# Reading a nanobody's interface with an insect Ig-like domain

The target is an Ig-like domain-containing protein from Neoptera, a group of winged insects; this sequence may be just one domain of it.

Target sequence: MLDDDAKYECQVSTGAQGQTGIRSHFAKLTVLVPPDPPKIIQGDYLVTTEDREIELECISYGGKPAAEITWIDGLGNVLSDGIENIVEKLSDGRRFTAKSILKLTPRKVHHNTTFTCQAQNTAERTHRSAKLKLEVSNV

Starting binder, a 115-residue nanobody: EVQLVESGGGLVQTGDSLRLSCAASGSTSDPLLMAWFRQAPGKQRELVARVYNSGDTRYADFAKVRFTISRDTAKQTVYLQMSSLRPEDTAVYYCAVFLPGDFYWGQGTQVTVSS

The two are predicted to dock like this:
Amino acid sequence: MLDDDAKYECQVSTGAQGQTGIRSHFAKLTVLVPPDPPKIIQGDYLVTTEDREIELECISYGGKPAAEITWIDGLGNVLSDGIENIVEKLSDGRRFTAKSILKLTPRKVHHNTTFTCQAQNTAERTHRSAKLKLEVSNV
Amino acid sequence: EVQLVESGGGLVQTGDSLRLSCAASGSTSDPLLMAWFRQAPGKQRELVARVYNSGDTRYADFAKVRFTISRDTAKQTVYLQMSSLRPEDTAVYYCAVFLPGDFYWGQGTQVTVSS
């Protein structure tokens, strides 16, 4: 596994007359890696009951930098409460896995709607997403 | 290809304990997590517990008090210690390994809890 952030040296020769090699300064190369498409570990469908807290987990593997994960509820709202974000470095020492755990208490309005996990890092201009349809039954 | 072998299931009585084991073989480098799921007859498969590569664990609400997930990284084995078993814990328990690009599932082990 090579270090993608290694410094590189460029050298220029000065020709035949008693020349000395001219060493350039180092240039830093930073390689960005887009993450794999995210996944919701609970699958793509969940049946639950109103007023009982549930937990959804989204995982974005392999990004450099770590992906930012955004949750969108079935009504189109970008969620900010009840979210725990965790970042772990991979064994290659370069890439990351981002994990996002959403805790929410479903309401009847969530029935038959789709929750979306979006993941993106600076290696791509677009996001990738995973979706889960939520069915909320009455007690 | 990864192969998962569950063991430790069986028929027990209410209040008993069981320890499920899942040994992974084949190429299992860099798992995202290892997990236990269960599926009762007529119900959807549900997450019971998972352990991350960091060693951290998380549990479904029904499992938080009575079940403990653990792993032996050297043996590539994950365990589910179940105590105070109830008839509603009756299900096929599946081991899963979440790798980049693929999820792998065992064949399942039956746990039956009689009253």

Numbering runs sequentially along each chain and follows no antibody scheme. The target's site lies largely on strands, where Glu55, Glu57 and Lys99 mix with Ile59, Tyr61 and Ile101, while loops supply Lys39 and Ile41.

None of these nanobodies has been made or assayed, and every structure and binding effect is computed. Each trial mutates the reference, the best design so far, and is compared with it.

## Y52L

The binder's Tyr52, in CDR2, hydrogen-bonds to target Glu57 and rests against that residue and Lys99. What happens with leucine in its place?

Result: Computed binding goes down sharply. Leu52 still meets target Lys99 but loses Glu57, and binder Arg50 gives up its salt bridge to target Glu55. Leucine has neither a ring nor a hydrogen-bond donor, and probably cannot serve both neighbors.

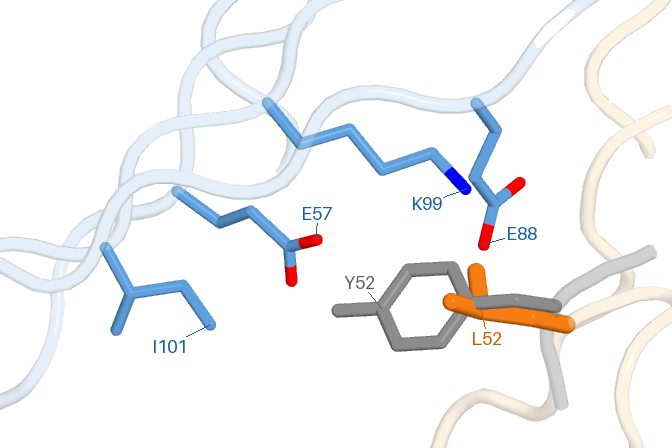
Y52L near target Glu57 and Lys99, with the old side chain gray, the new one orange and target residues blue. Throughout, dashed lines are the polar contacts of just the one model drawn; the description keeps to bonds found in a majority of the models.

## F98P

Phe98, in the binder's CDR3, has no consistent contact with the target. How does proline fare there?

Result: The predicted loss is large. Pro98 makes no lasting contact either, so contacts do not explain it. Proline may distort the start of CDR3, or the ring may be needed to support the loop.

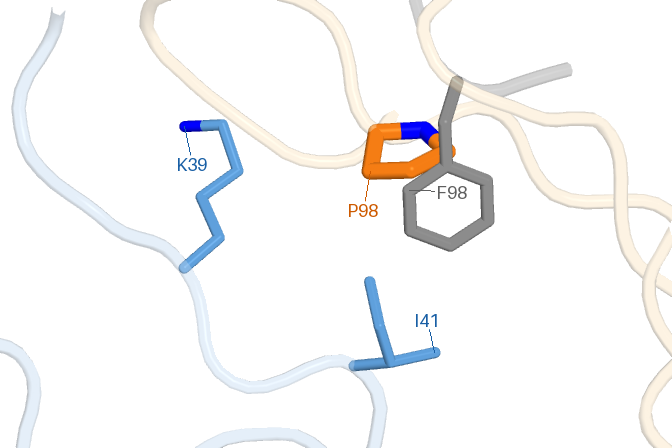
F98P, with target Lys39 and Ile41.

## P100R

The binder's Pro100, also in CDR3, lies against target Tyr61. What does a long, charged arginine do here?

Result: Computed binding goes up, and P100R enters the reference. Arg100 only grazes Tyr61, but binder Phe98 now meets that ring, binder Phe103 reaches target Ile41, and binder Asp61 forms a salt bridge with target Arg52. The benefit looks indirect: removing proline may let the loop settle differently.

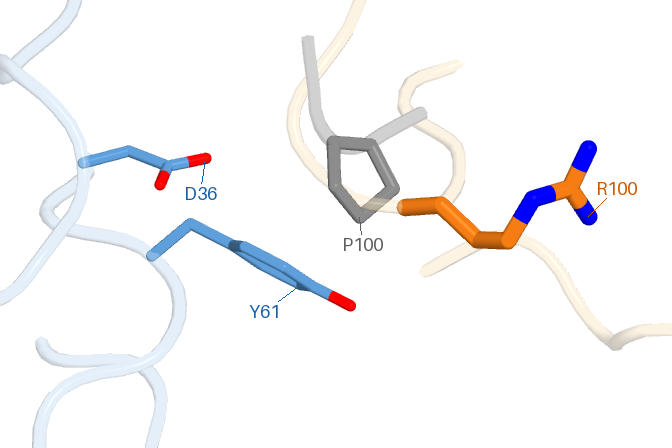
P100R, with target Asp36 and Tyr61.

## R50G + R58G

In CDR2, binder Arg50 touches target Ile41 and forms salt bridges with Glu55 and Glu57. Binder Arg58 pairs with target Glu55 and Glu84 and touches Ile101, close to the like charge of Lys103. What if both become glycine?

Result: There is a large predicted loss, and the nanobody can no longer be placed reliably. Stripping positive charge and bulk from beside an acidic patch is a plausible cause, though the mutations' shares cannot be separated.

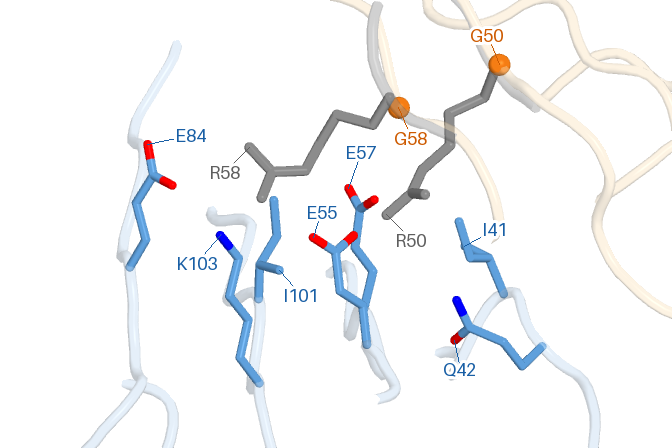
R50G + R58G laid onto the reference pose, with target Ile41, Glu55, Glu57 and Glu84.

## R100E

The binder's Arg100 only brushes target Tyr61. Does reversing its charge matter?

Result: Computed binding is essentially unchanged, and the reference keeps arginine. Glu100 is just as peripheral, although binder Asp61 loses its salt bridge to target Arg52. This suggests that the earlier gain owed more to removing proline than to adding positive charge.

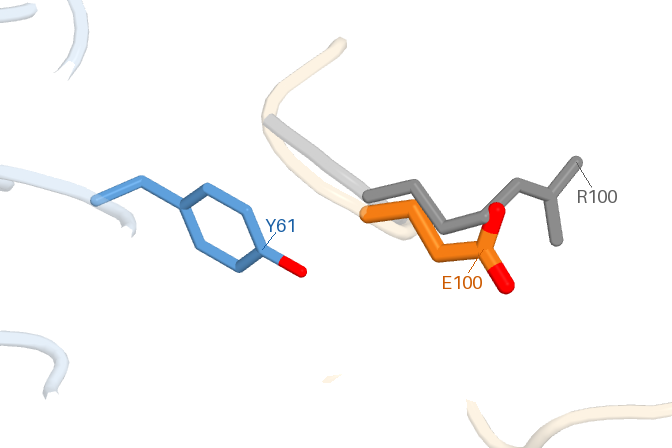
R100E, with target Tyr61.

## Y52R

Binder Tyr52 sits against target Glu57 and Lys99, hydrogen-bonding to the glutamate. How does arginine fare between these opposite charges?

Result: Computed binding goes down. The new arginine fails to engage Glu57 and instead lies against the positive Lys99, while binder Arg50 loses target Glu55. Repulsion and the missing hydrogen bond probably both contribute.

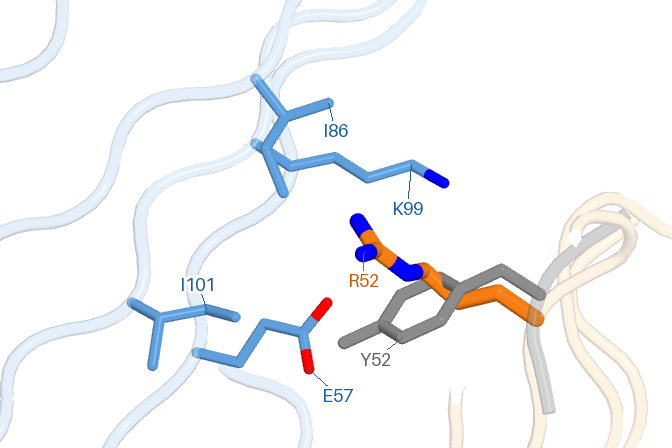
Y52R, with target Glu57, Ile86, Lys99 and Ile101.

## F98T

In the current reference, binder Phe98 rests on target Ile59 and Tyr61. Can the smaller, polar threonine take its place?

Result: A large predicted loss follows, with no dependable placement of the binder. Together with the proline result, this suggests that the phenyl ring matters, whether by shaping CDR3, covering this hydrophobic patch, or both.

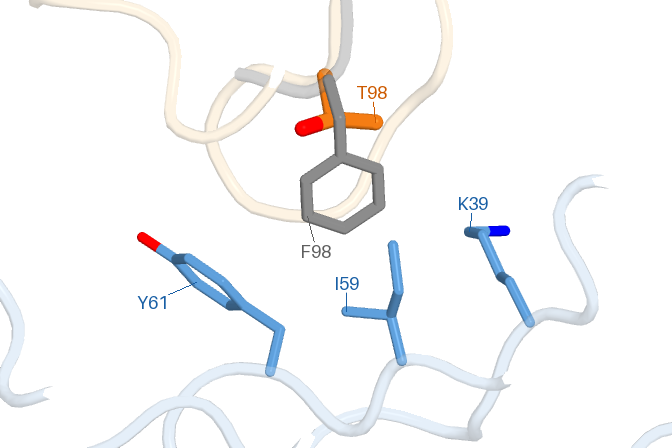
F98T, with target Lys39, Ile59 and Tyr61.

## Y52W

Binder Tyr52 still provides a hydrogen bond to target Glu57 and contact with Lys99. What does the bulkier tryptophan do?

Result: This is a predicted gain, and Y52W joins P100R in the reference. Trp52 keeps the hydrogen bond and the Lys99 contact, and extends to target Ile59. Its indole offers a donor on a broader surface, which apparently outweighs binder Arg50 losing target Glu55 and binder Arg58 losing target Ile101.

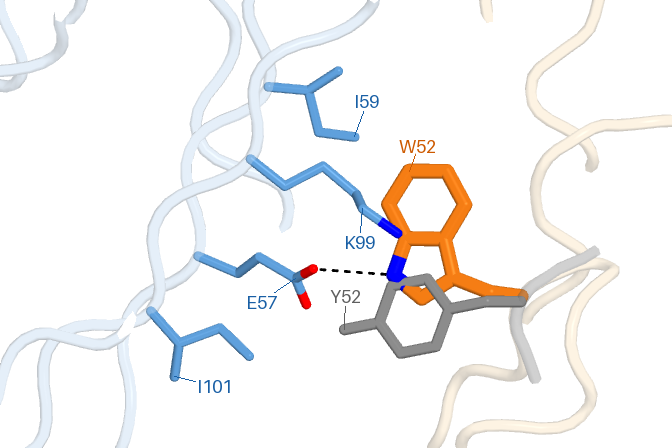
Y52W, with target Glu57, Ile59, Lys99 and Ile101.

## L32M + W52M

The binder's Leu32, in CDR1, touches target Tyr61, while its Trp52 spans target Glu57, Ile59 and Lys99. What comes of a flexible methionine at each position?

Result: Computed binding goes down steeply. Met32 shifts to target Ile59 and Thr97, and Met52 retains only Lys99, a charge that binder Arg50 now approaches. Losing the ring and hydrogen bond echoes Y52L, but L32M may share the blame.

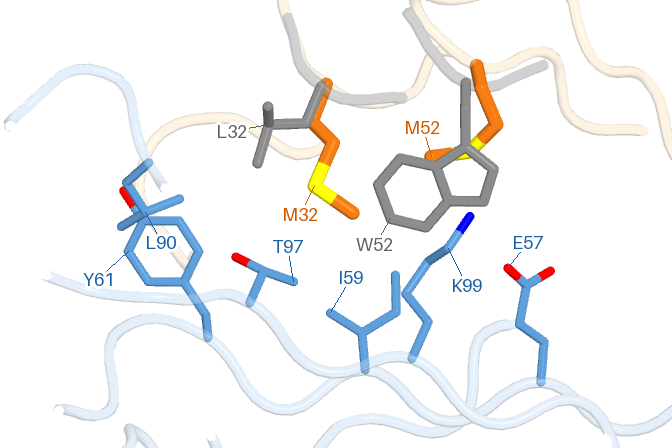
L32M + W52M, with target Glu57, Ile59, Tyr61, Thr97 and Lys99.

## G101R + D102E

In CDR3, binder Gly101 hydrogen-bonds through its backbone to target Lys39, which binder Asp102 hardly reaches. What do longer, charged side chains bring?

Result: The pair gives a large predicted loss. Arg101 forms a salt bridge with target Asp36, but the backbone hydrogen bond disappears and Glu102 stays marginal. Binder Phe103 also leaves target Lys39, and binder Arg50 leaves target Ile41. The new ion pair may come at the price of a displaced loop.

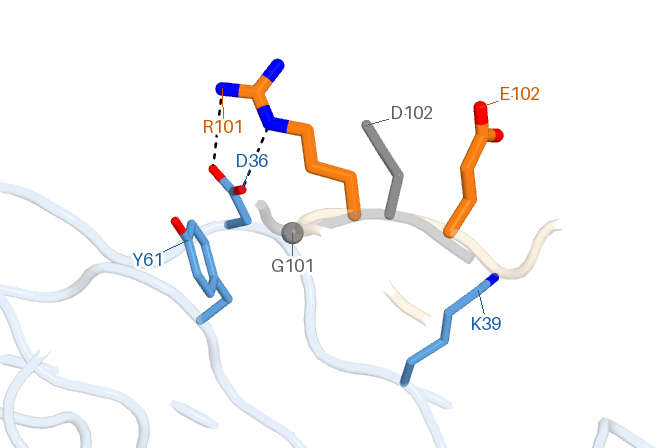
G101R + D102E, with target Asp36, Lys39 and Tyr61.

## R50N + R100T

Binder Arg50 lies against target Ile41 and pairs with Glu57; binder Arg100 skims target Tyr61. How do shorter, neutral residues compare?

Result: Computed binding goes down a long way. Asn50 hydrogen-bonds to Glu57 but supplies neither the salt bridge nor the Ile41 contact, and Thr100 remains peripheral. Because position 100 tolerated glutamate, R50N is the likelier cause, although it is not tested alone.

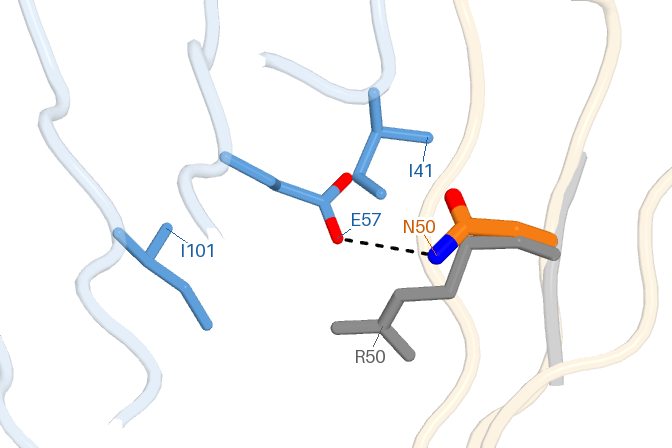
R50N, with target Ile41, Glu57 and Ile101.

## G101Y

Binder Gly101 meets target Lys39 through its backbone. What happens when it alone changes, to tyrosine?

Result: Predicted binding suffers a large loss. Tyr101 reaches target Asp36, and binder Asp102 gains a salt bridge to Lys39, but the backbone hydrogen bond goes. As with G101R + D102E, binder Phe103 leaves Lys39 and binder Arg50 leaves target Ile41. The loop probably needs glycine's small size or backbone freedom.

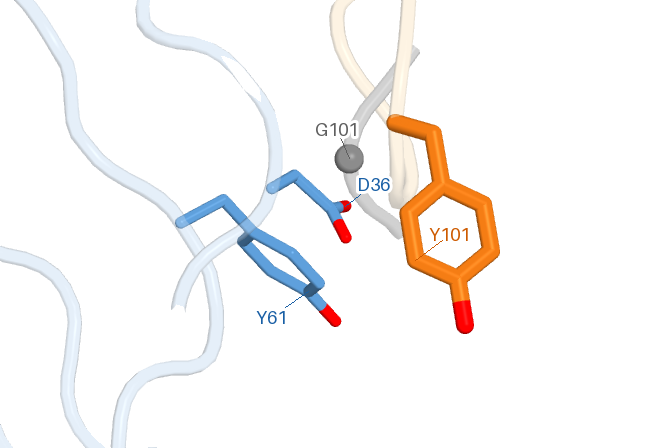
G101Y, with target Asp36 and Tyr61.

## R58K

Binder Arg58 forms salt bridges with target Glu55 and Glu84, near Lys103. Is lysine, with the same charge, equivalent?

Result: Computed binding goes down. Lys58 holds Glu55 but not Glu84. Elsewhere, binder Trp52 loses its hydrogen bond to target Glu57, and binder Leu32 slips off target Tyr61. Positive charge alone seems insufficient, and the side chain's shape may influence how the whole binder sits.

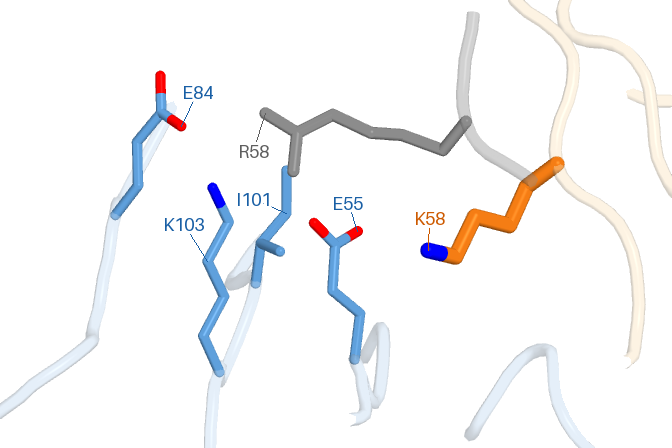
R58K, with target Glu55, Glu84, Ile101 and Lys103.

## L33Y + F103Y

The binder's Leu33, in CDR1, makes only glancing contact with target Ile59; its Phe103, in CDR3, rests on target Lys39 and Ile41. What does tyrosine do at both positions?

Result: The predicted loss is large, and the binder's position becomes uncertain. Extra bulk at 33 could crowd the interface, or a hydroxyl at 103 could be poorly accommodated. This trial cannot distinguish the two.

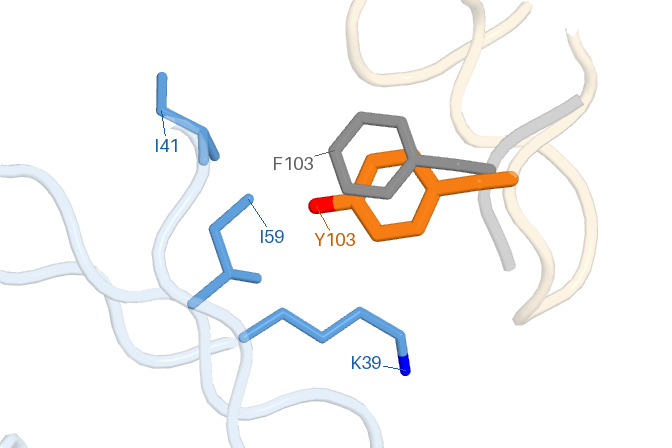
F103Y laid onto the reference pose, with target Lys39, Ile41 and Ile59.

## D56S + R58L

In CDR2, binder Asp56 has no persistent target contact, while binder Arg58 pairs with target Glu55 and Glu84 beside Lys103. What follows when both charges are removed?

Result: Computed binding goes up, and the reference takes on both mutations. Ser56 stays out of contact. Leu58 nestles against target Glu55 and Ile101, and binder Leu33 now meets target Ile41. Nonpolar contact and relief from Lys103's repulsion may outweigh the salt bridges, though this trial alone cannot assign the credit.

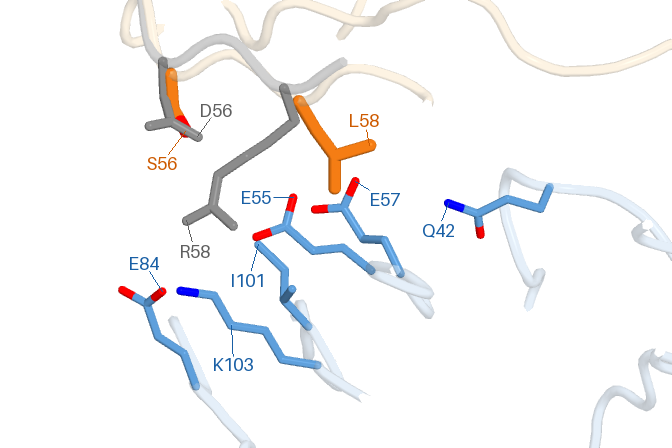
D56S + R58L, with target Glu55, Glu84, Ile101 and Lys103.

## L58R

Binder Leu58 lies against target Glu55 and Ile101. What if arginine returns while Ser56 stays?

Result: The reversal brings a predicted loss. The salt bridges to target Glu55 and Glu84 reappear, along with the like charge of Lys103 nearby, and binder Leu33 loses target Ile41. This isolates leucine's advantage in the Ser56 background. Exposed salt bridges may earn little because their partners are already well hydrated.

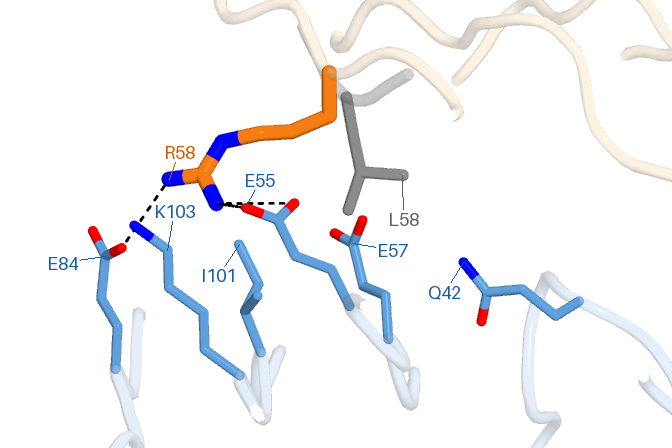
L58R, with target Glu55, Glu84, Ile101 and Lys103.

## L58Y

Binder Leu58 covers target Ile101 and the side of Glu55. How does tyrosine, larger and able to hydrogen-bond, compare?

Result: Computed binding goes down markedly. Tyr58 touches target Gln42 and hydrogen-bonds to the backbone of Glu55, but leaves Ile101. Binder Leu32 loses target Tyr61, binder Trp52 no longer rests on target Glu57, and binder Asp61 parts from target Arg52. The ring probably nudges the nanobody out of its better fit.

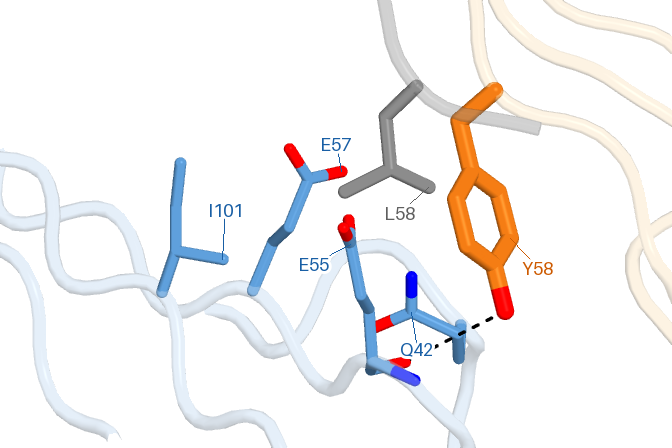
L58Y, with target Gln42, Glu55, Glu57 and Ile101.

## What this target wants

The best design overall carries Y52W + D56S + R58L + P100R. It shows a large predicted gain over the start, with a confidently modelled interface.

Final sequence: EVQLVESGGGLVQTGDSLRLSCAASGSTSDPLLMAWFRQAPGKQRELVARVWNSGSTLYADFAKVRFTISRDTAKQTVYLQMSSLRPEDTAVYYCAVFLRGDFYWGQGTQVTVSS

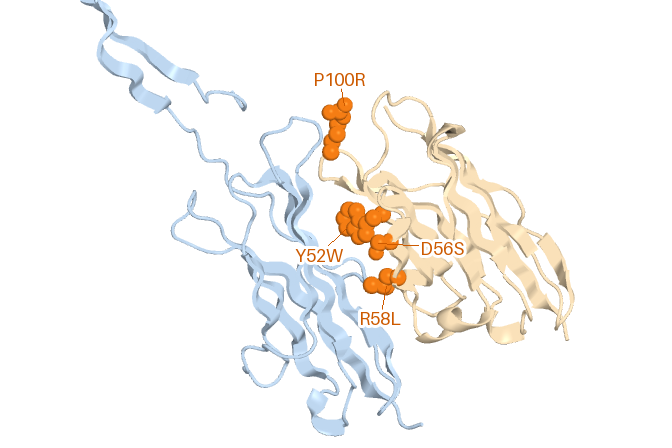
The final complex, target pale blue and binder pale orange, with side chains that differ from the start as orange spheres.

In the binder's CDR2, the predictions favor an aromatic hydrogen-bond donor at 52, with tryptophan best spanning target Glu57, Ile59 and Lys99. At 58 they favor a compact hydrophobic leucine against target Glu55 and Ile101. Binder Arg50 appears worth keeping for target Glu57 and Ile41, although it was only changed alongside other residues. Ser56's own contribution is unresolved.

In CDR3, they favor Phe98 over target Ile59 and Tyr61, and Gly101 for its backbone bond to target Lys39. Position 100 accepts either charge. Binder Leu32 beside target Tyr61, and binder Leu33, Leu47 and Phe103 around target Ile41, add hydrophobic cover, though none was tested alone.

The predictions argue against leucine or arginine at binder position 52, a positive charge or tyrosine at 58, proline at 98 or 100, threonine at 98, and bulk at 101. Across this site, they favor a close fit that preserves neighboring contacts over an extra salt bridge or hydrogen bond that disturbs them.